The target was the tRNA (guanine-N(1)-)-methyltransferase C-terminal domain-containing protein from Bacteria.

Target sequence: MSSLSIALIHHPVYDKNRQVVATAVTNLDLHDIARAARTYGLFRYYVVTPVKEQQALANRIVGHWQEGWGAGYNPKRKEALSLVRVVPSLDEAVADLSRETGVKPLLVATGAAERTDTIGCPDLAARLARDERPHLLLFGTGWGLTEEVFARADMVLEPIRGYDTYNHLSVRAAAAIIMDRLRGDRGRQG

Starting minibinder, 66 residues: SEEKEMLKQIMELADLAAEKGNEDALNKLYDYAFQAALMVYTGKFEKYKDEVDKTFDELEKEVENQ

This is the structural model for those sequences.
């Protein structure tokens, strides 16, 4: 069974006007995605930002919950945040995951827009059950991952489809839904 | 620099909020620090300096009122 990890990318991403920008890390994303990742047994949660002061702050928040008052206050939050790795770029996320698993991961890009040649969640879940290579899910903040990131991906996951054409889930919701579709309890075996 | 000193002050106030157990102020300060760090990185800090100073003063009062 393959390991599954997630990267939340703050740069490069698009803004509303399709300009390539950096976005800010948020405390809510940090906690909520880590909690979801721990719930579904993900291996690592990479927070990808080139902004050194945001890297330092994210690490300080994680460290606060790993020691002293934070650890005693909410030990379950401490456990979830232990999955977090703050890195300056996607390249560094790939390098860290490669080092920890011994194998270069397969990159799975996500997004809300319809794209050609996508893999569905059932097929990806079956792949994870058989394939030994680690998989890294890529989520974009802002208005999504850039074309440069999609070009690097080994696979593109089909978007989550709702009732109609409205498809504007928060990244926290999208990540949780996808984690559940890939690793959730699909009922008792039988 | 003035930019780095402001970020340092925000982080110190967040530590105080954490010591007081003021989670609402702490969450606001963390998110504010992330935003200020982005403003510095993008070269926009000077443009928003007055807003940054006002936001810091408001959060400082909120931490002290606990």
């Amino acid at each position: 069974m393959s390991s599954l990890s997630i990267a939340l990318i703050h740069h490069p991403v698009y803004d509303k006007n399709r300009q390539v920008v950096a976005t800010a890390v948020t405390n809510l994303d940090l906690h909520d995605i880590a909690r979801a990742a721990r719930t579904y047994g993900l291996f690592r949660y990479y927070v990808v930002t080139p902004v050194k002061e945001q890297q330092a702050l994210a690490n300080r928040i994680v460290g606060h919950w790993q020691e002293g008052w934070g650890a005693g206050y909410n030990p379950k939050r401490k456990e979830a945040l232990s999955l977090v790795r703050v890195v300056p770029s996607l390249d560094e996320a790939v390098a860290d995951l490669s080092r920890e698993t011994g194998v270069k991961p397969l990159l799975v890009a996500t997004g809300a827009a319809e794209r050609t040649d996508t893999i569905g969640c059932p097929d990806l879940a079956a792949r994870l059950a058989r394939d030994e290579r680690p998989h890294l899910l890529l989520f974009g903040t802002g208005w999504g991952l850039t074309e440069e990131v999609f070009a690097r991906a080994d696979m593109v996951l089909e978007p989550i489809r709702g009732y109609d054409t409205y498809n504007h889930l928060s990244v926290r919701a999208a990540a949780a839904i996808i984690m559940d579709r890939l690793r959730g309890d699909r009922g008792r075996q039988g | 620099s003035e930019e780095k000193e402001m970020l340092k002050q925000i982080m110190e106030l967040a530590d105080l909020a954490a010591e007081k157990g003021n989670e609402d102020a702490l969450n606001k300060l963390y998110d504010y620090a992330f935003q200020a760090a982005l403003m510095v990185y993008t070269g926009k800090f000077e443009k928003y300096k007055d807003e940054v100073d006002k936001t810091f003063d408001e959060l400082e009062k909120e931490v002290e009122n606990q």

All structures and binding outcomes here were predicted from modeled interfaces, and none was measured.

The first mutant combined Met11Gln and Phe34Ser in the binder, and it ranked worse than the starting design. Phe34, on the second helix, had nestled among the target's Val25, Thr26, Gln54, Leu57, Ala58 and Ile61. Serine made hydrogen bonds to Gln54 and the Val25 backbone, but these probably could not replace a ring covering a largely nonpolar patch. On the first helix, Gln11 kept methionine's contact with target Arg60 and lost Leu57.

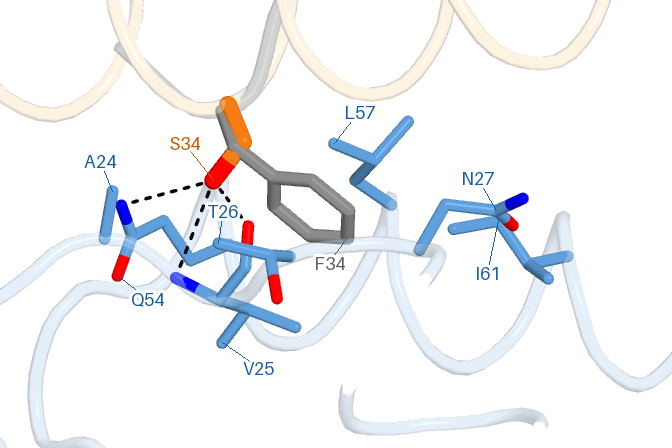
Phe34Ser near target Val25, Gln54 and Leu57, with the old side chain gray, the new one orange and target residues blue. Each close-up shows one of several predicted models, with close polar atoms joined by dashes; some don't hold up in repeat predictions, and the text doesn't count them.

With Leu7Phe and Tyr41His, computed binding went down. Leu7 had rested against target Glu53, whereas phenylalanine found no lasting partner. The smaller His41 still met target Val51 but no longer reached Pro50, a good surface for an aromatic ring. A new salt bridge from binder Glu23 to target Arg77 apparently did not compensate.

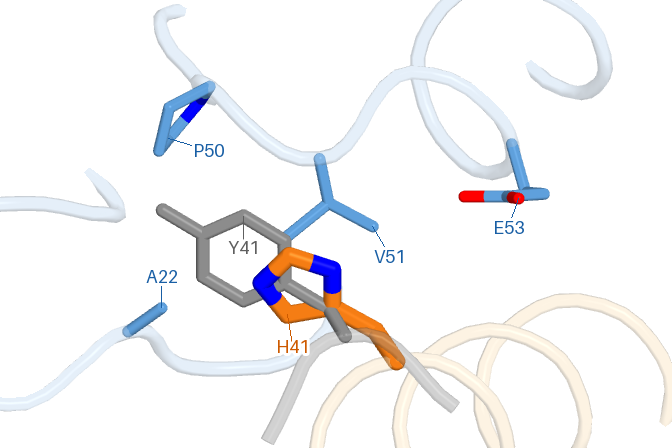
Tyr41His beside target Pro50 and Val51.

The predicted effect of Leu7Val with Asp31Ser was negative. Both side chains became shorter, and both fell out of contact: Val7 with target Glu53, and Ser31 with the backbone of target Asn27, to which aspartate had hydrogen-bonded. Either loss could have mattered.

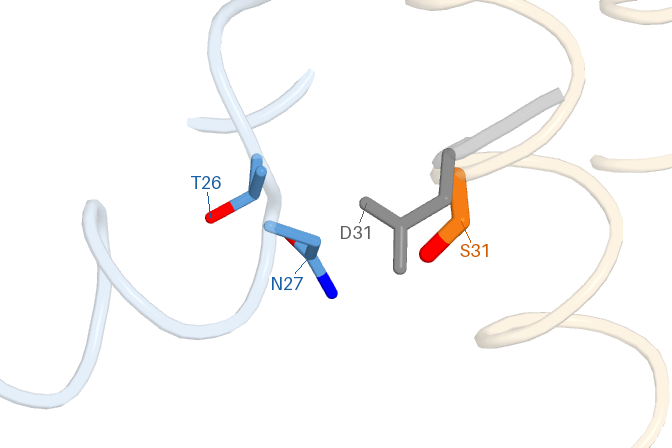
Asp31Ser next to target Thr26 and Asn27.

Asp15Glu and Phe34Ala together ranked far worse. Glu15 preserved the salt bridge to target Arg60, while Ala34 kept only the backbone hydrogen bond to target Gln54. A methyl group cannot fill the space of a phenyl ring, so the lost packing was the likelier cause.

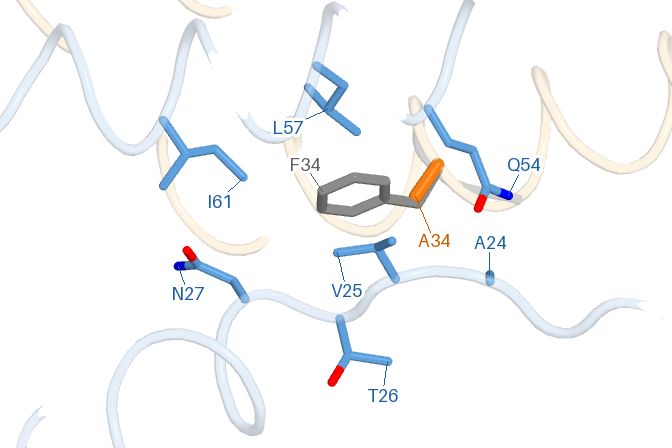
Phe34Ala with target Val25, Thr26, Gln54, Leu57 and Ile61.

For Ala14Ile with Tyr32Phe, predicted binding was improved, and this mutant became the current lead. Alanine had made no stable contact, and the larger isoleucine just grazed the target's Leu57 and Arg60. Position 32 stayed off the target with either ring. The added nonpolar bulk may have helped at the interface or within the binder, but such light contacts did little to explain the gain.

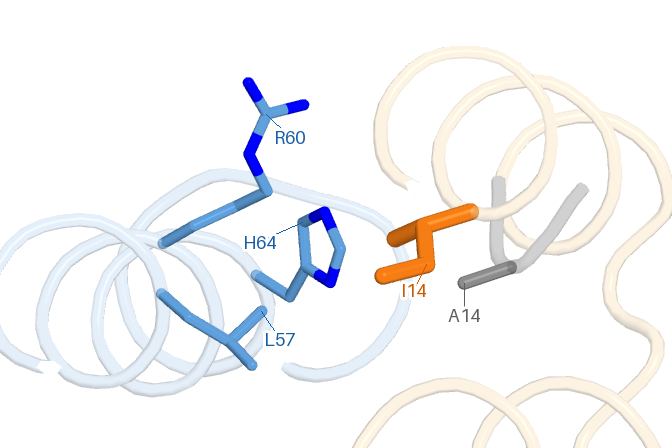
Ala14Ile near target Leu57, Arg60 and His64.

Glu23Ile and Phe34Leu, made on this new background, ranked worse. Ile23 lay against the target's Trp69 and Tyr73, where glutamate had only brushed Tyr73. Leu34 covered part of the phenylalanine site but fell short of target Ala58 and Ile61. Binder Tyr30 also left target Asn27 and picked up Arg60. The new peripheral contacts seemed not to make up for a less filled center.

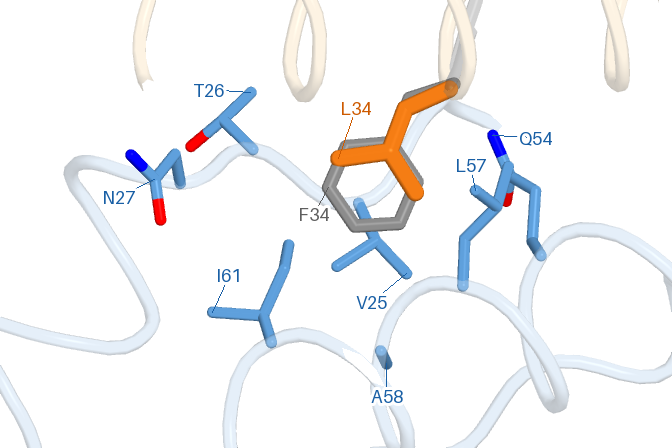
Phe34Leu among target Val25, Leu57, Ala58 and Ile61.

Computed binding went down sharply with Phe34Gln and Ala37Leu. Gln34 hydrogen-bonded to the target's Gln54 and Val25 backbone but gave up Thr26, Ala58 and Ile61. Leu37 added target Leu57 to the Glu53 contact that alanine already had. As with serine, polar bonds looked a poor exchange for the ring, though the leucine may have contributed to the drop.

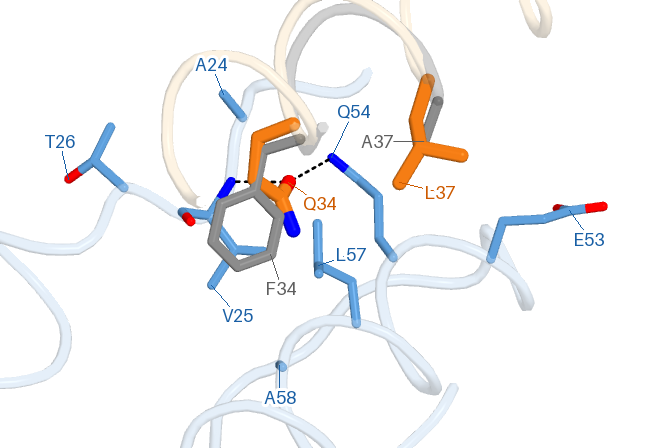
Phe34Gln and Ala37Leu with target Val25, Glu53, Gln54 and Leu57.

A mutant carrying Leu7Arg and Ala18Pro showed reduced predicted binding. Arg7 formed a salt bridge with target Glu53, which leucine touched only lightly in the current lead, and Pro18 sat closer than alanine against target His64 and Trp69. However, binder Tyr30 lost target Leu57. Proline lacks the backbone NH that a helix uses for hydrogen bonding, so it may have distorted the first helix.

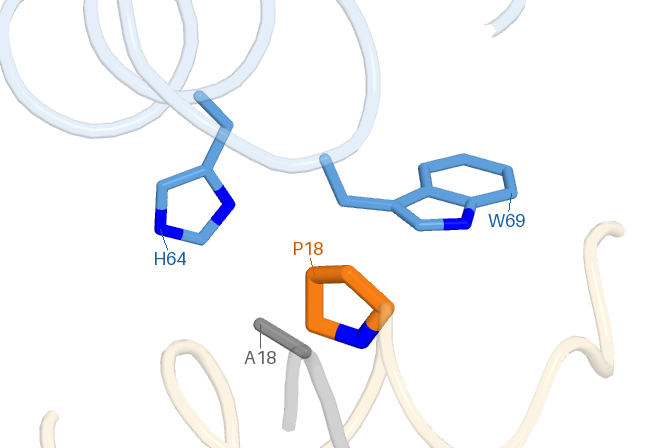
Ala18Pro beside target His64 and Trp69.

Gly21Asp with Glu23Asp left predicted binding essentially unchanged, and the current lead stayed. Gly21, in the binder's loop, had skimmed target Trp69, and Glu23 had skimmed Tyr73. Neither aspartate held a contact, suggesting that those faint interactions contributed little.

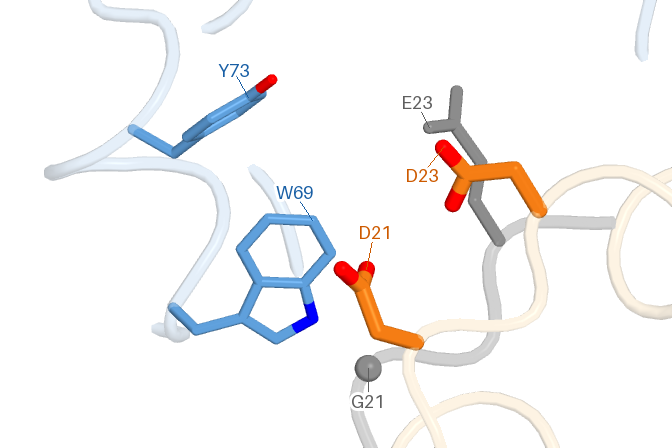
Gly21Asp and Glu23Asp near target Trp69 and Tyr73.

Glu23Met paired with Ala33Glu had a strongly negative predicted effect. The mutant could not be placed reliably on the target, so its contacts were unknown. Ala33 had been at the edge of target Leu57, and a carboxylate might be unwelcome beside that nonpolar side chain and the nearby acidic Glu53. A role for the methionine could not be excluded.

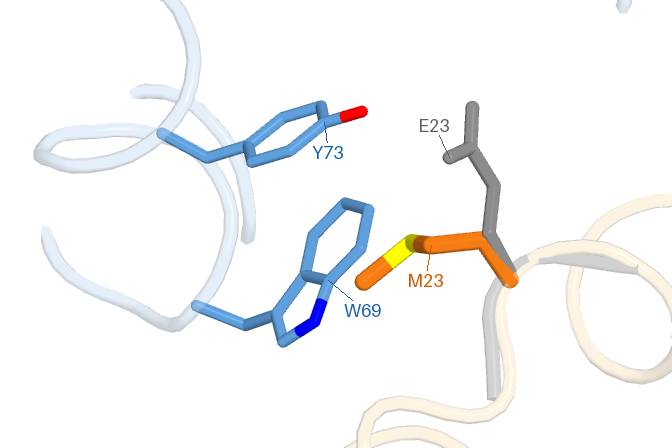
Glu23Met, overlaid on the current lead's pose, near target Trp69 and Tyr73.

The combination of Tyr30Asn and Phe34Gln ranked worse. Tyr30 had spanned the target's Asn27, Leu57, Ile61 and His64, with a hydrogen bond to the histidine, and asparagine retained only Asn27 and Ile61. Gln34 was confined to target Val25 and Gln54. The first helix gained contacts, including a hydrogen bond from Asp15 to target His64, but losing both rings from Leu57 probably outweighed them.

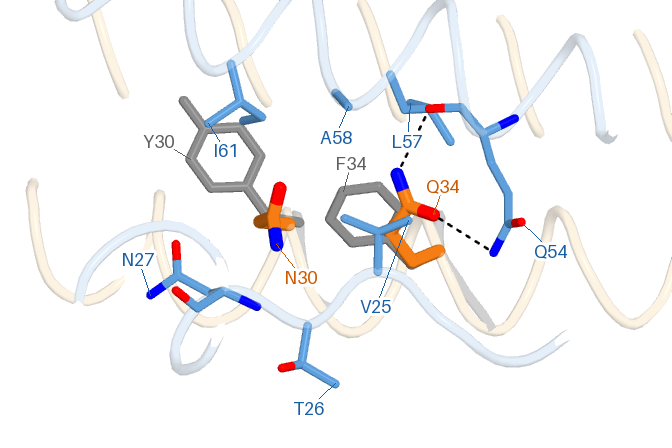
Tyr30Asn and Phe34Gln with target Val25, Asn27, Gln54, Leu57 and Ile61.

Tyr30Leu with Ala37His ranked about level with the current lead and was not carried forward. Leu30 lost target His64 but maintained the packing against Asn27, Leu57 and Ile61, and His37 leaned on target Glu53 as alanine had. Unless the changes offset each other, nonpolar coverage mattered more at position 30 than the tyrosine's hydrogen bond.

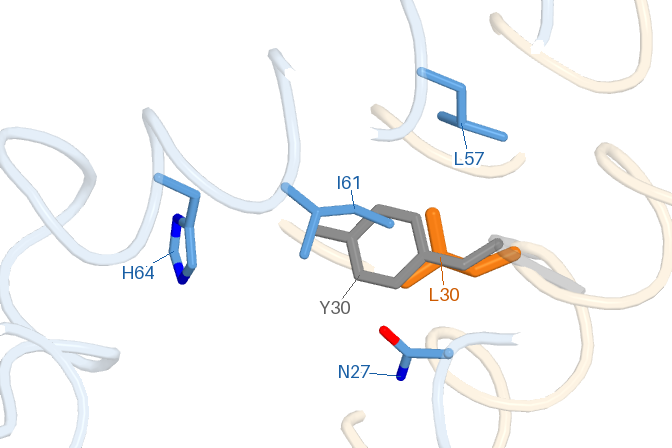
Tyr30Leu among target Asn27, Leu57, Ile61 and His64.

Predicted binding was greatly reduced by Phe34Arg with Leu38Met. The Arg34 side chain lay along target Ala24 and Thr26, away from Leu57, Ala58 and Ile61. Leu38 had covered the target loop from Ala22 to Ala24, whereas methionine met only Ala24 and Gln54. Binder Tyr30 also lost target Leu57, and Asp31 lost its hydrogen bond. A charged group in this nonpolar site plausibly unsettled its neighbors.

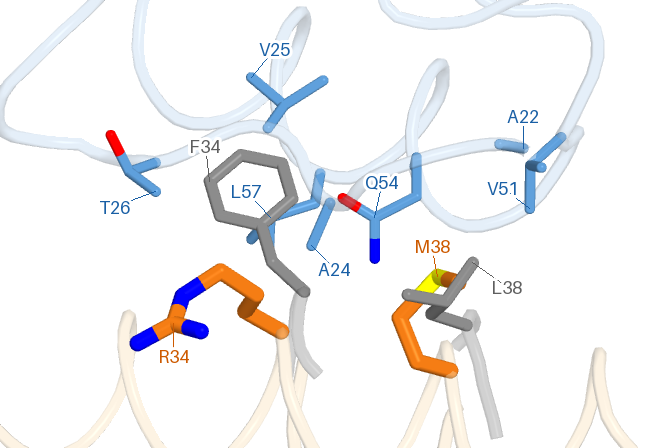
Phe34Arg and Leu38Met with target Ala22, Ala24, Thr26, Gln54 and Leu57.

Asn27Gln and Ala37Gly gave a mutant that ranked far worse. The binder's Gln27 still hydrogen-bonded to the target's Asn27, while Gly37 lost target Glu53 and only grazed Gln54. That modest difference hardly explained so large a drop. Glycine's flexibility may have weakened the helix that carried most of the interface.

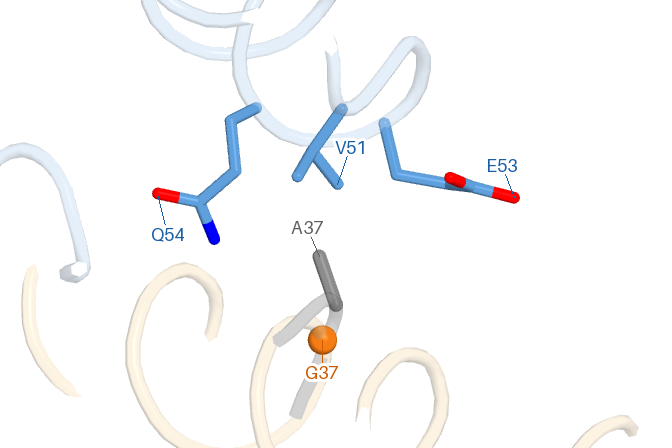
Ala37Gly near target Val51, Glu53 and Gln54.

When Phe34Leu was combined with Gln35Lys, computed binding went down. Leucine again missed the target's Ala58 and Ile61, and Lys35 gave up only a faint touch on target Ala24. Two leucine mutants with different accompanying changes had now fared similarly, which suggested that being hydrophobic was not enough at position 34.

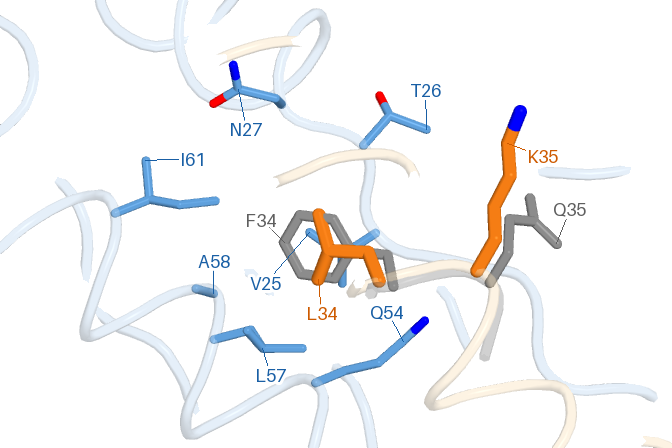
Phe34Leu and Gln35Lys with target Val25, Leu57, Ala58 and Ile61.

For Asp31Glu with Tyr41Met, the predicted effect was strongly negative, and the modeled complex was too uncertain to interpret. Asp31 had bonded to the backbone of target Asn27, and Tyr41 had lain against target Pro50 and Val51. A longer acid might have missed that bond, and a flexible methionine might have replaced the flat ring poorly.

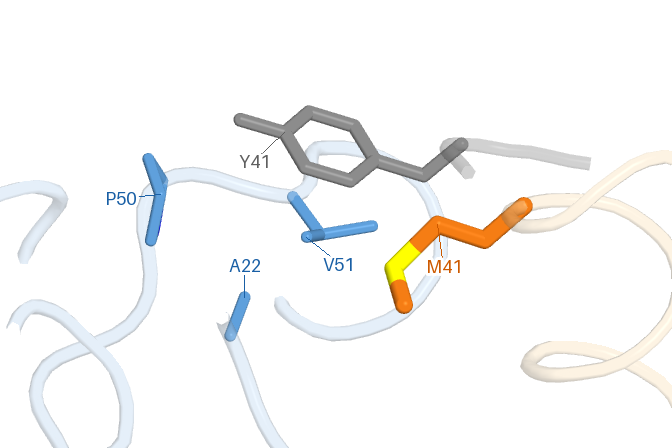
Tyr41Met near target Ala22, Pro50 and Val51.

Tyr30Ile together with Phe34Trp ranked far worse. No dependable binding arrangement emerged. The original rings had shared the target's Leu57 and Ile61, so both changes altered the same patch. Tryptophan may have been too bulky, or the β-branched isoleucine may have fitted less well than leucine had at position 30.

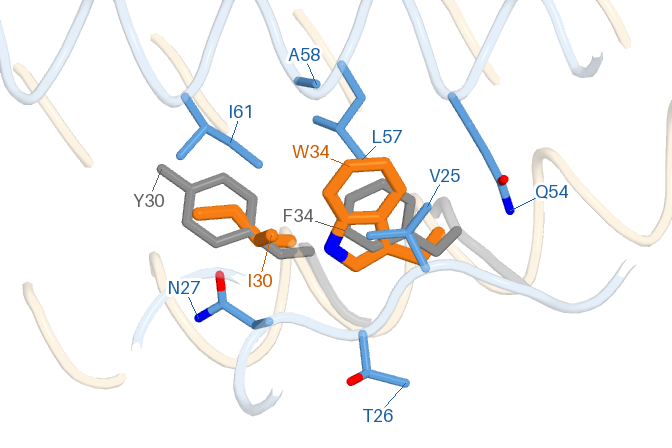
Tyr30Ile and Phe34Trp with target Asn27, Gln54, Leu57 and Ile61.

With Glu19Lys and Ala33Tyr, computed binding went up greatly, and the mutant became the current lead. Alanine had scarcely reached target Leu57, whereas Tyr33 lay against both Leu57 and Glu53, and binder Ala37 lost its own Glu53 contact. Position 19 had no stable target contact before or after. The broader packing of the new ring was the likelier source of the gain, although an effect of the charge reversal could not be ruled out.

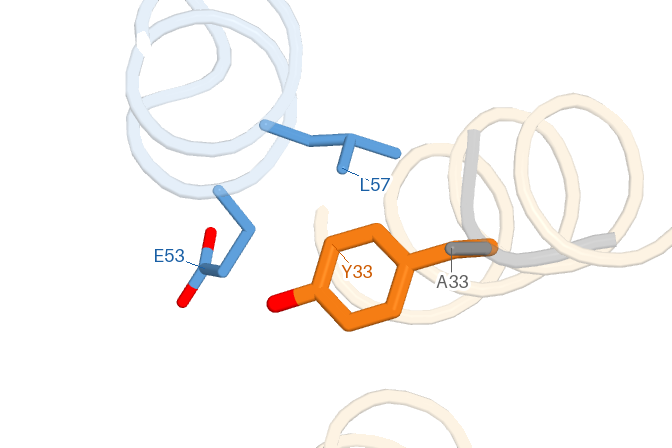
Ala33Tyr beside target Glu53 and Leu57.

This was the best design overall, carrying Ala14Ile, Glu19Lys, Tyr32Phe and Ala33Tyr. It ranked far better than the start, and its interface was predicted with confidence.

Final sequence: SEEKEMLKQIMELIDLAAKKGNEDALNKLYDFYFQAALMVYTGKFEKYKDEVDKTFDELEKEVENQ

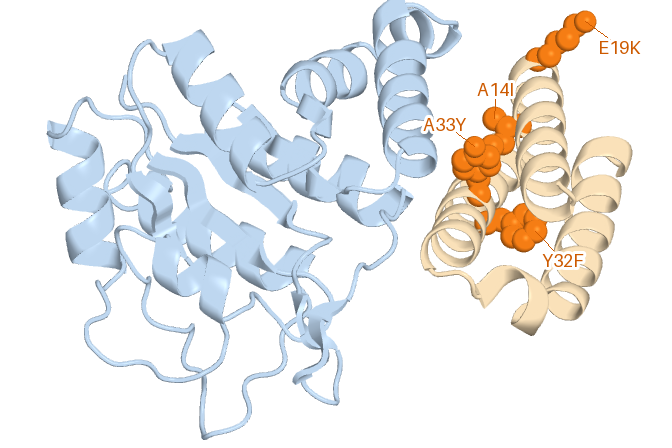
The final complex, with the target pale blue, the binder pale orange and the side chains that differ from the start as orange spheres.

The predictions favored a binder whose second helix covered the target's Leu57, Ile61 and adjoining loops with large, mostly nonpolar side chains. Phenylalanine was preferred at binder position 34, since every mutant that replaced it ranked lower, though each also carried another change. Position 30 suited tyrosine or leucine, and position 33 suited tyrosine against target Glu53 and Leu57. Leu38 over the target's Ala22 to Ala24 and Tyr41 against Pro50 and Val51 extended this surface.

Around it, the best design kept hydrogen bonds from binder Asn27 and Asp31 to target Asn27. Its first helix set Leu7 against target Glu53, and Met11 and the acidic Asp15 against Arg60. With the caveat that changes came in pairs, the predictions argued against small, polar, charged or oversized residues at 34, an acid at 33, and helix-disrupting proline at 18 or glycine at 37. They also disfavored trading central packing for extra hydrogen bonds or contacts at the rim.